# A nanobody at the surface of a Eubacteriales phosphoesterase

A leucine, lying on a helix just beyond a glutamate and an aspartate, marked the site on this Eubacteriales phosphoesterase. After the helix, the chain ran through a short loop into a strand. A nanobody directed at this surface was varied by a script, with each variant made from the running best and compared with it. All structures and effects on binding were predicted by a model, and experiments might tell a different story.

Target sequence: MAKYIVFSDSHGKNDRMYDIIRKNQDQIDGLFHLGDVGDAAEDLSLMVKGPVYMVRGNCDTYSKLHTENVFRLHGHRVAMTHGHNQHVERGVDILKYWALQNEADVVLYGHTHAPFVEQSSQMTILNPGSISRPRQSGFECTYAWMEFLPNGEISIEIVKLPK

Starting nanobody: QVQLVESGGGVVQAGGSLRLSCAASGSDFRIEVMAWYRQAPGNVRRLVAAINMGTGRTNYEDSVRGRFTISRDNAENTVSLQMNSLKPEDTAIYYCNVKASRSSKDALAFSWGQGTQVTVSS

Predicted complex (target, then binder):
Amino acid sequence: MAKYIVFSDSHGKNDRMYDIIRKNQDQIDGLFHLGDVGDAAEDLSLMVKGPVYMVRGNCDTYSKLHTENVFRLHGHRVAMTHGHNQHVERGVDILKYWALQNEADVVLYGHTHAPFVEQSSQMTILNPGSISRPRQSGFECTYAWMEFLPNGEISIEIVKLPK
Amino acid sequence: QVQLVESGGGVVQAGGSLRLSCAASGSDFRIEVMAWYRQAPGNVRRLVAAINMGTGRTNYEDSVRGRFTISRDNAENTVSLQMNSLKPEDTAIYYCNVKASRSSKDALAFSWGQGTQVTVSS
């Protein structure tokens, strides 16, 4: 059982993200950031005791981060991408095809600044939305919790921040 | 994987000082972050201080800011924690932590030291 905090699209507005991390440090087993991380990339690894997984977003022009990452985690095969190369602004069909080509059953992405969750028997898809620049109706900043359960299931919670 | 050698720790009176040291070694790894965590009895392990080994950027728990200083020695892949103005509340097991990466395809690697006891008597 392991619980991960998931952020995306922070775009240099890091204060609320950092406050959330500090306040929840006891619950965080690891951290994901799905791109457009900006200057936060150096700080995030200093703030949690577990692994920190990041990918390069389209606005991270000079970053040395990889654009995609695929790895095993808790018996799952996780694929991470910011999503701009999978054209996620048009929906998730290309993303799903890409994930299947990588044999992934968990797909994490960002870029759209809108939260998205889809869970099926074969695949879990998560976009935490933007922690700083939301674009969905209601315009709440969001992040997610992703928990790997002992039975092999994955629990996802999208958390909305007050305005 | 990444091997850690810790030293320091012990018993000191309140107001005193101690210096902890941790050296990391391992082939095929680039050491990215080294940190000190502590665990008091009945509590979870919490961050004390962390340092980026490449840039020197640091992060400190608020209760130790101004009293503790984390520092690096990149030639030895070593991190030290200078602990000044020690208080009974600082009594804990202190653990060294490392985050490292490989140049090949893979995942972050991380390791914990075995821990060293720091006891601050009043």
């Amino acid at each position: 059982m392991a619980k991960y905090i998931v952020f995306s699209d922070s775009h240099g507005k890091n204060d609320r993200m950092y406050d959330i991390i500090r306040k929840n440090q006891d619950q965080i087993d690891g951290l994901f950031h799905l791109g457009d991380v900006g200057d936060a990339a150096e700080d995030l690894s200093l703030m949690v005791k577990g692994p920190v997984y990041m990918v390069r977003g389209n606005c991270d022009t000079y970053s040395k981060l990889h654009t995609e990452n695929v790895f095993r985690l808790h018996g799952h095969r996780v694929a991470m991408t910011h999503g701009h190369n999978q054209h996620v602004e048009r929906g998730v069909d290309i993303l799903k095809y890409w994930a299947l080509q990588n044999e992934a059953d968990v797909v994490l992405y960002g870029h759209t600044h809108a939260p998205f969750v889809e869970q099926s028997s074969q695949m879990t898809i998560l976009n935490p939305g933007s922690i700083s620049r939301p674009r969905q109706s209601g315009f709440e900043c969001t992040y997610a919790w992703m928990e790997f359960l002992p039975n092999g299931e994955i629990s996802i919670e999208i958390v909305k921040l007050p305005k | 994987q990444v091997q850690l050698v810790e030293s320091g720790g012990g018993v000191v009176q309140a107001g005193g000082s101690l210096r902890l040291s941790c050296a990391a070694s391992g082939s095929d790894f680039r050491i990215e972050v080294m940190a000190w965590y502590r665990q008091a009895p009945g509590n979870v392990r919490r961050l004390v201080a962390a340092i980026n080994m490449g840039t020197g950027r640091t992060n400190y728990e608020d209760s130790v800011r101004g009293r503790f200083t984390i520092s690096r020695d990149n030639a030895e892949n070593t991190v030290s924690l200078q602990m000044n103005s020690l208080k009974p509340e600082d009594t804990a097991i202190y653990y060294c932590n490392v985050k490292a990466s490989r140049s090949s395809k893979d995942a972050l690697a991380f390791s914990w030291g075995q821990g060293t006891q720091v006891t601050v008597s009043s």

Numbering is sequential along each chain and follows no antibody convention.

In the starting model, the binder's CDR2 and V33 of CDR1 gathered around target L46 and its acidic neighbours, E42 and D43. CDR3 lay along the target's loop and strand from V48 to V52, while the framework reached target Q25, D26, V48 and K49.

## 1. R57→F

R57→F, in the binder's CDR2, weakened the modelled interaction. Phenylalanine still rested against target E42 and L46, but could not replace the arginine's salt bridge to target D43. New contacts from binder A107 to target Y53 and F71 did not compensate, suggesting that charge mattered beside this acidic helix. R57 was retained.

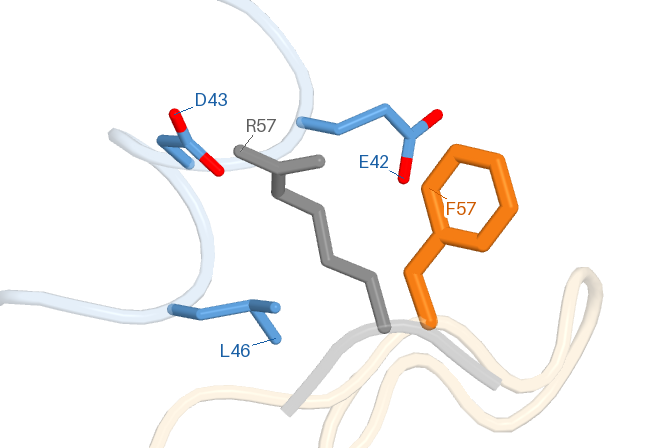
R57→F is shown beside target E42, D43 and L46, with the old side chain in gray, the new one in orange and target residues in blue. Only one of the repeated predictions is pictured each time, with dashes for its possible hydrogen bonds; the text counts only contacts that most of the models share.

## 2. T58→D

The CDR2 mutation T58→D was predicted to be neutral. Threonine and aspartate each only grazed target L46, so the added charge probably had little to interact with. The running best was unchanged.

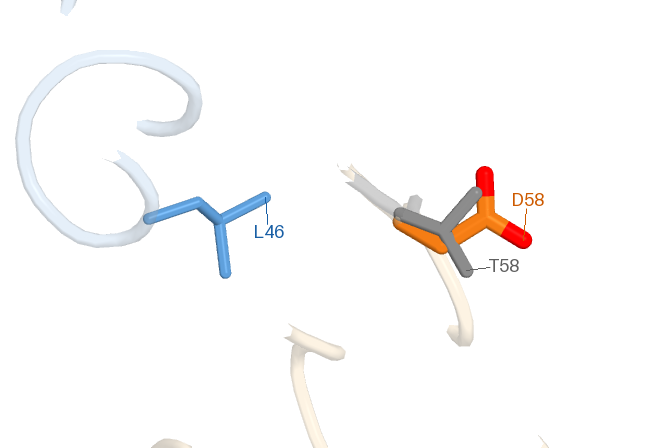
T58→D is shown with target L46.

## 3. V33→A

With V33→A in CDR1, the modelled interface deteriorated. Valine had pressed against target L46, whereas alanine only brushed it and target S45. Binder R57 also lost its contact with that leucine, although binder F110 gained one with target G50. A methyl group was apparently too small to cover the hydrophobic patch, and valine stayed.

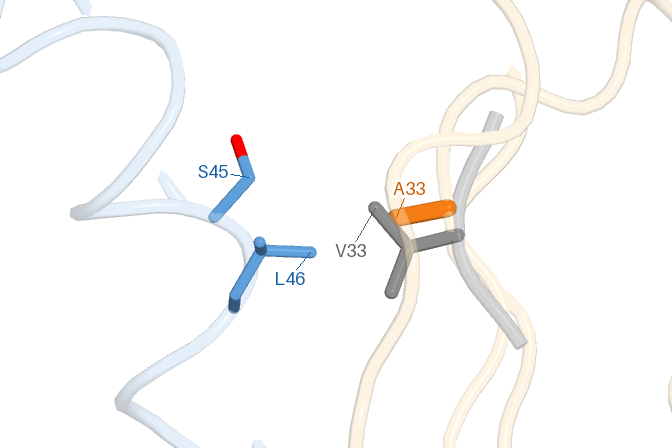
V33→A is shown with target S45 and L46.

## 4. N52→S

N52→S, in CDR2, strengthened the modelled interaction. Asparagine had made only glancing contact with target L46. Serine instead settled against target E42 and formed a hydrogen bond with it, its short side chain evidently placing a hydroxyl within reach of the acid. This variant became the running best.

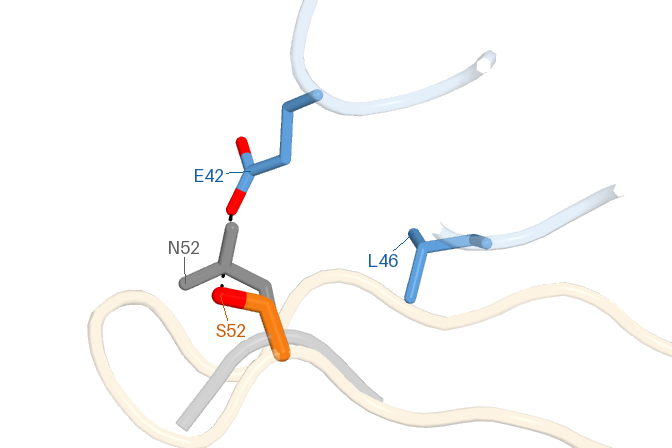
N52→S is shown with target E42 and L46.

## 5. I51→T

I51→T, also in CDR2, was predicted to be harmless. Neither side chain did more than skim target L46, which may explain why the change in polarity made little difference. Isoleucine was kept.

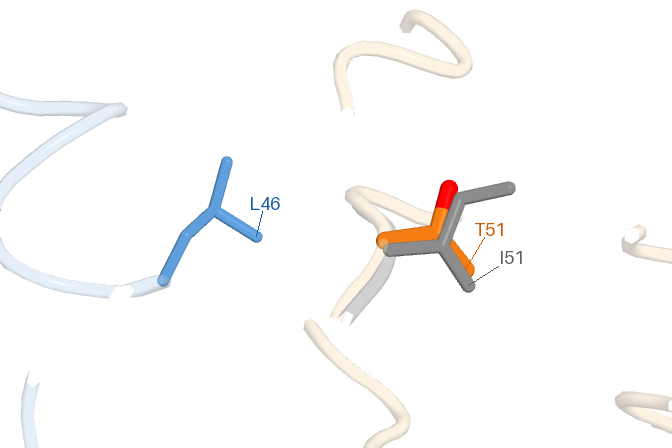
I51→T is shown with target L46.

## 6. T55→W

The modelled interaction became weaker with T55→W in CDR2. In the running best, threonine both touched target E42 and hydrogen-bonded to it. Tryptophan preserved only the touch, so its larger surface seemed a poor exchange for a well-placed hydroxyl. The mutation was dropped.

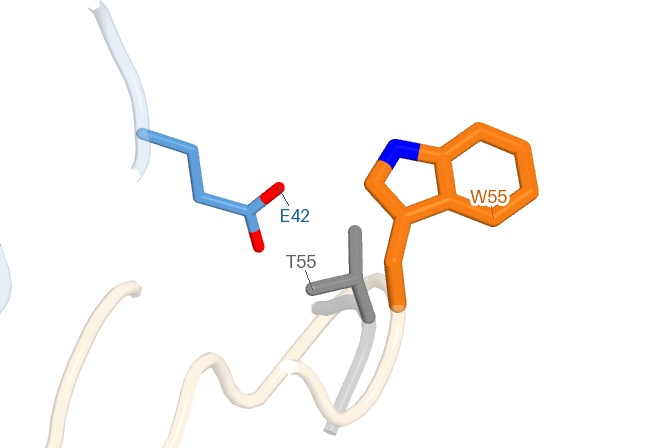
T55→W is shown with target E42.

## 7. K99→D

K99→D, in CDR3, was predicted to be strongly deleterious. Lysine had donated a hydrogen bond to the backbone of target V48, and with aspartate the binder could no longer be placed reliably on the target. A short, negative side chain is ill suited to a backbone carbonyl, which was a plausible cause, though there was no dependable structure to confirm it. K99 remained.

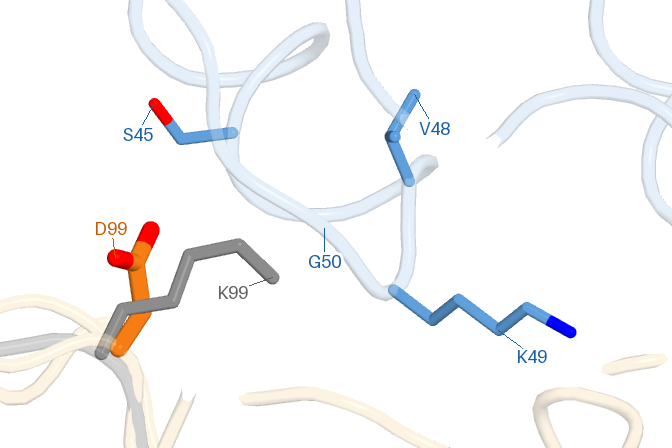
K99→D is shown near target S45, V48, K49 and G50, with the variant laid onto the earlier design's pose.

## 8. F110→V

F110→V, in CDR3, improved the modelled interface. Phenylalanine had leaned on target P51, while valine fitted against both G50 and P51. Binder N97 also gained a hydrogen bond to the backbone of target K49. The compact side chain may have let CDR3 sit closer to the target loop, and the variant became the running best.

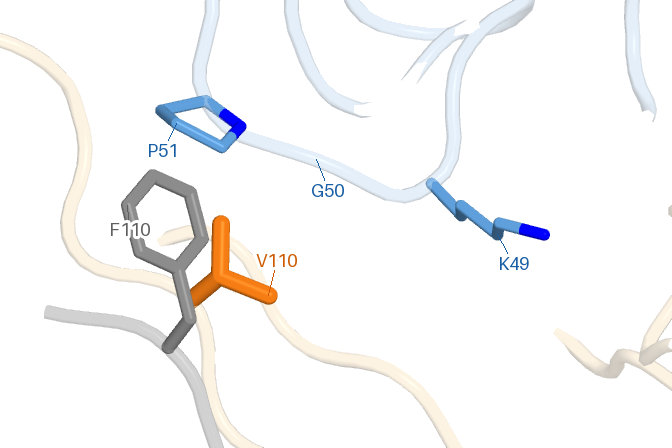
F110→V is shown with target K49, G50 and P51.

## 9. T55→L

T55→L was predicted to be harmful. Like tryptophan before it, leucine touched target E42 without hydrogen-bonding to it, and binder R57 lost contact with target L46 as well. Both replacements thus pointed to the value of a small polar group at this position. Threonine was retained.

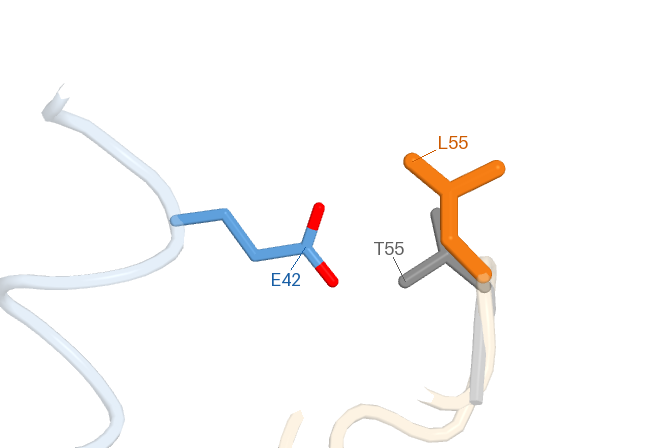
T55→L is shown with target E42.

## 10. A107→P

The modelled interaction was about as strong after A107→P in CDR3. Proline preserved alanine's contact with target Y53 and also reached target N69. The loop appeared to tolerate the rigid ring, but the extra contact brought no clear advantage, and alanine stayed.

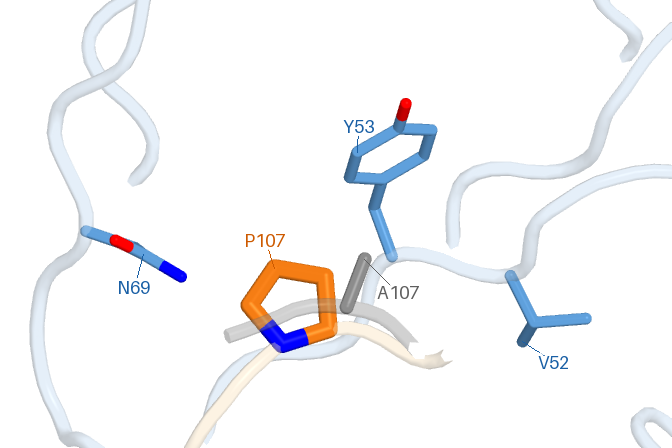
A107→P is shown with target V52, Y53 and N69.

## 11. K99→N and V110→W

Together, K99→N and V110→W in CDR3 made the modelled interaction far weaker. In the running best, K99 hydrogen-bonded to the backbone of target S45 and V48, and V110 lay against target G50 and P51. The variant had no trustworthy bound arrangement. Asparagine may have been too short, or tryptophan too bulky, but their effects could not be separated. Neither was kept.

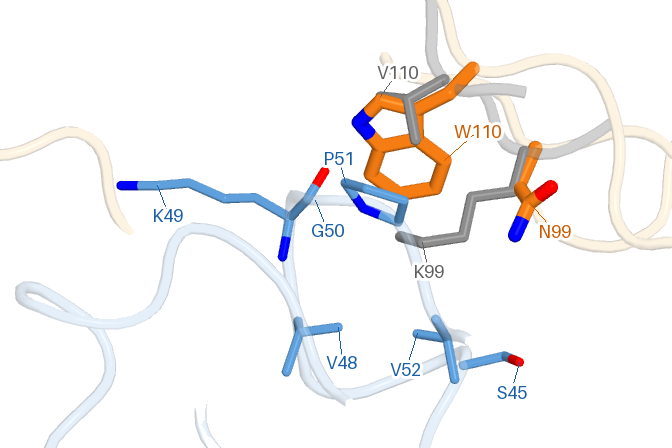
K99→N and V110→W are shown near target S45, V48 and K49 to V52, with the variant laid onto the earlier design's pose.

## 12. V33→I and R57→K

The pairing of V33→I in CDR1 with R57→K in CDR2 was predicted to be neutral. Isoleucine covered target S45 and L46 as valine had. Lysine packed less against target D43, but kept the salt bridge to it and the contacts with target E42 and L46. The main chemistry survived at both positions, and the running best stood.

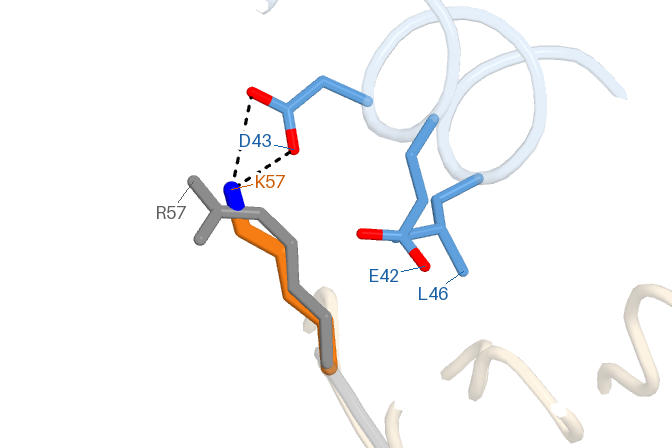
R57→K is shown with target E42, D43 and L46.

## 13. N97→Y and K105→Q

The modelled interface deteriorated sharply with N97→Y and K105→Q, both in CDR3. Tyrosine kept the hydrogen bond to the backbone of target K49 and added packing there, while glutamine lost the lysine's steady contact with target H66.

Elsewhere, binder Y37, R45 and N59 lost hydrogen bonds to target V48, K49 and L46, respectively. In exchange, N59 packed against that leucine and binder K99 bonded to the backbone of target G50. The pattern suggested an unfavorable shift across the interface, attributable to neither mutation alone. Both were discarded.

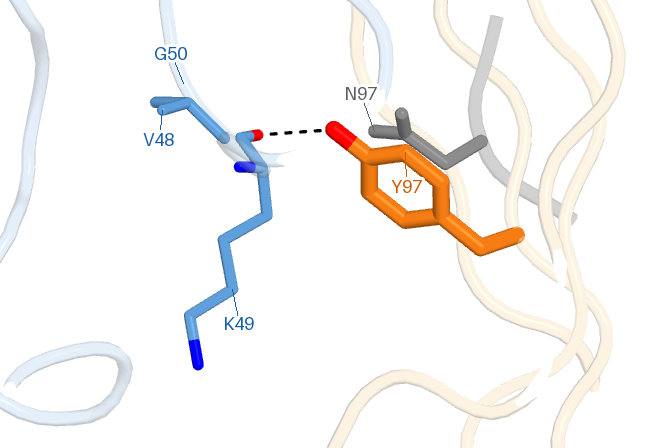
N97→Y is shown with target V48, K49 and G50.

## 14. V110→L

V110→L weakened the modelled interaction. Leucine still met target G50 and P51, but the hydrogen bond from binder N97 to the backbone of target K49 disappeared. That bond had also been absent with phenylalanine, suggesting that even a modestly longer side chain held the chains apart here. Valine remained.

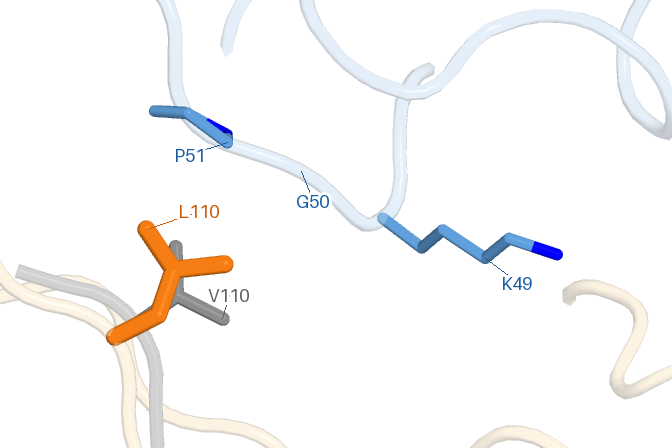
V110→L is shown with target K49, G50 and P51.

## 15. I51→L and R57→K

Combining I51→L and R57→K in CDR2 was predicted to be beneficial. L51 remained at the fringe of target L46, and K57 kept the salt bridge to target D43 while packing less against it. The gains lay in CDR3, where K99 added contacts with target S45 and V52, and S104 formed a hydrogen bond to target H66 as K105 lost touch with it.

The local contacts did not explain the improvement, and neither mutation had been tested alone. Both were carried into the new running best.

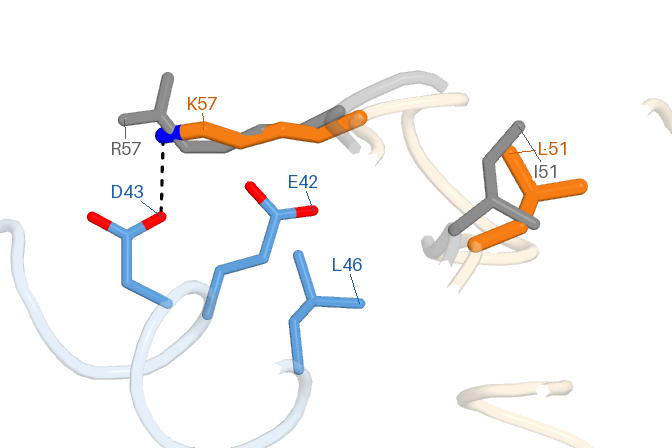
I51→L and R57→K are shown with target E42, D43 and L46.

## 16. K57→R and V110→F

Restoring the starting residues through K57→R and V110→F was predicted to be very harmful. Arginine made the same contacts as lysine, salt bridge included, whereas phenylalanine touched target P51 but no longer G50. Binder N97 and S104 lost their hydrogen bonds to target K49 and H66, and binder K99 its packing against target V48. Variant 8 made phenylalanine a likely contributor, although arginine's share was unknown. Neither reversion was kept.

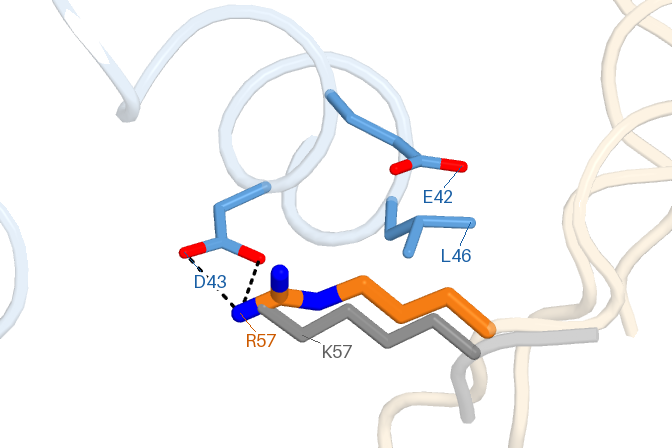
K57→R is shown with target E42, D43 and L46.

## 17. D106→Q and V110→M

With D106→Q and V110→M in CDR3, the modelled interaction became much weaker. Aspartate had hydrogen-bonded to target H66 and paired its backbone with that of target M54; glutamine merely rested against the histidine. Methionine kept the contacts with target G50 and P51, but binder N97 again lost its bond to target K49.

Binder K99 also let go of target S45, and binder R30 came near the like charge of target K64. Either mutation could have unsettled CDR3, and the running best was retained.

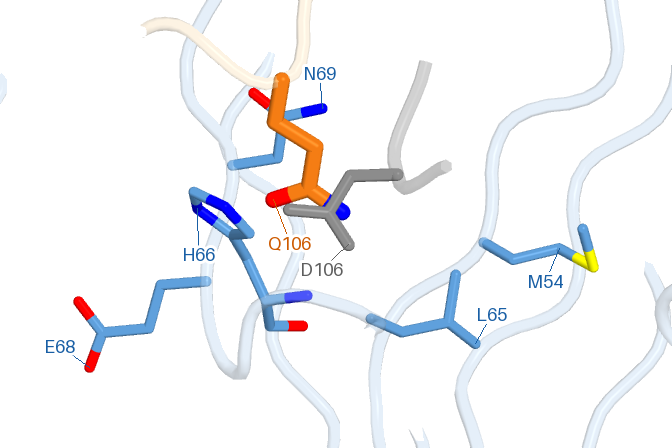
D106→Q is shown with target M54, L65, H66, E68 and N69, with the old binder laid onto the new pose.

## 18. K99→L and V110→W

K99→L with V110→W was predicted to be severely deleterious. No reliable complex emerged. Leucine might have mimicked the lysine's packing against target S45, V48 and V52, but its side chain could not donate hydrogen bonds to the target backbone. Tryptophan meanwhile put a large ring where valine had fitted against target G50 and P51. Their separate costs were unresolved, and neither was adopted.

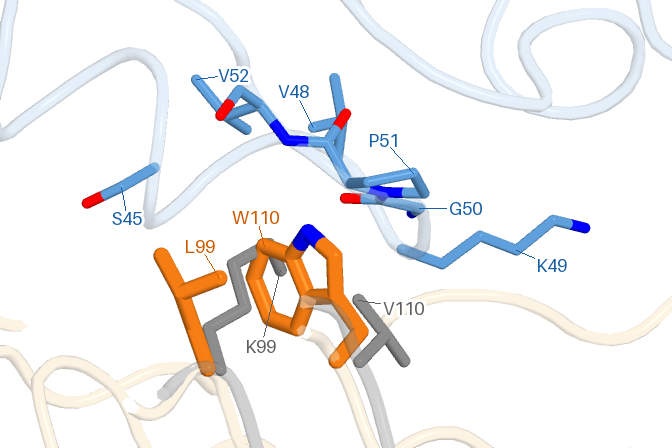
K99→L and V110→W are shown near target S45, V48 and K49 to V52, with the variant laid onto the earlier design's pose.

## The resulting design

The best design overall was variant 15, carrying I51→L, N52→S, R57→K and F110→V. Its modelled interaction was far stronger than that of the starting nanobody, and its interface was predicted with confidence.

Final nanobody: QVQLVESGGGVVQAGGSLRLSCAASGSDFRIEVMAWYRQAPGNVRRLVAALSMGTGKTNYEDSVRGRFTISRDNAENTVSLQMNSLKPEDTAIYYCNVKASRSSKDALAVSWGQGTQVTVSS

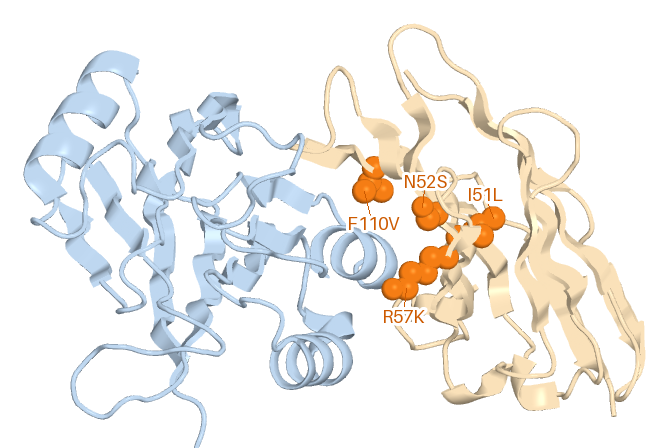
The whole final complex is shown with the target in pale blue, the binder in pale orange and the side chains that differ from the start as orange spheres.

## What the predictions favored

At the target's helix, the predictions favored small hydroxyl side chains at binder positions 52 and 55 facing E42, a positive charge at 57 facing D43, and valine or isoleucine at 33 covering L46. Binder positions 51 and 58 were peripheral and tolerated the polar residues tried.

Along the target's loop, they favored lysine at binder position 99, reaching the backbone of S45 and V48, and a compact valine at 110, which accompanied the bond from binder N97 to target K49. Further on, binder D106 and L108 paired with the backbone of target M54 and V52, while binder S104 and D106 engaged target H66. The framework contacts of Y37, V44, R45, R46 and W112 with target D26, V48 and K49 were never tested by mutating those binder residues.

The changes to avoid, by these predictions, were alanine at binder position 33, large hydrophobic groups at 55, loss of charge at 57, an acid at 99 and side chains larger than valine at 110. Replacements at 97, 105 and 106 fared poorly only in pairs, so their individual effects remained uncertain.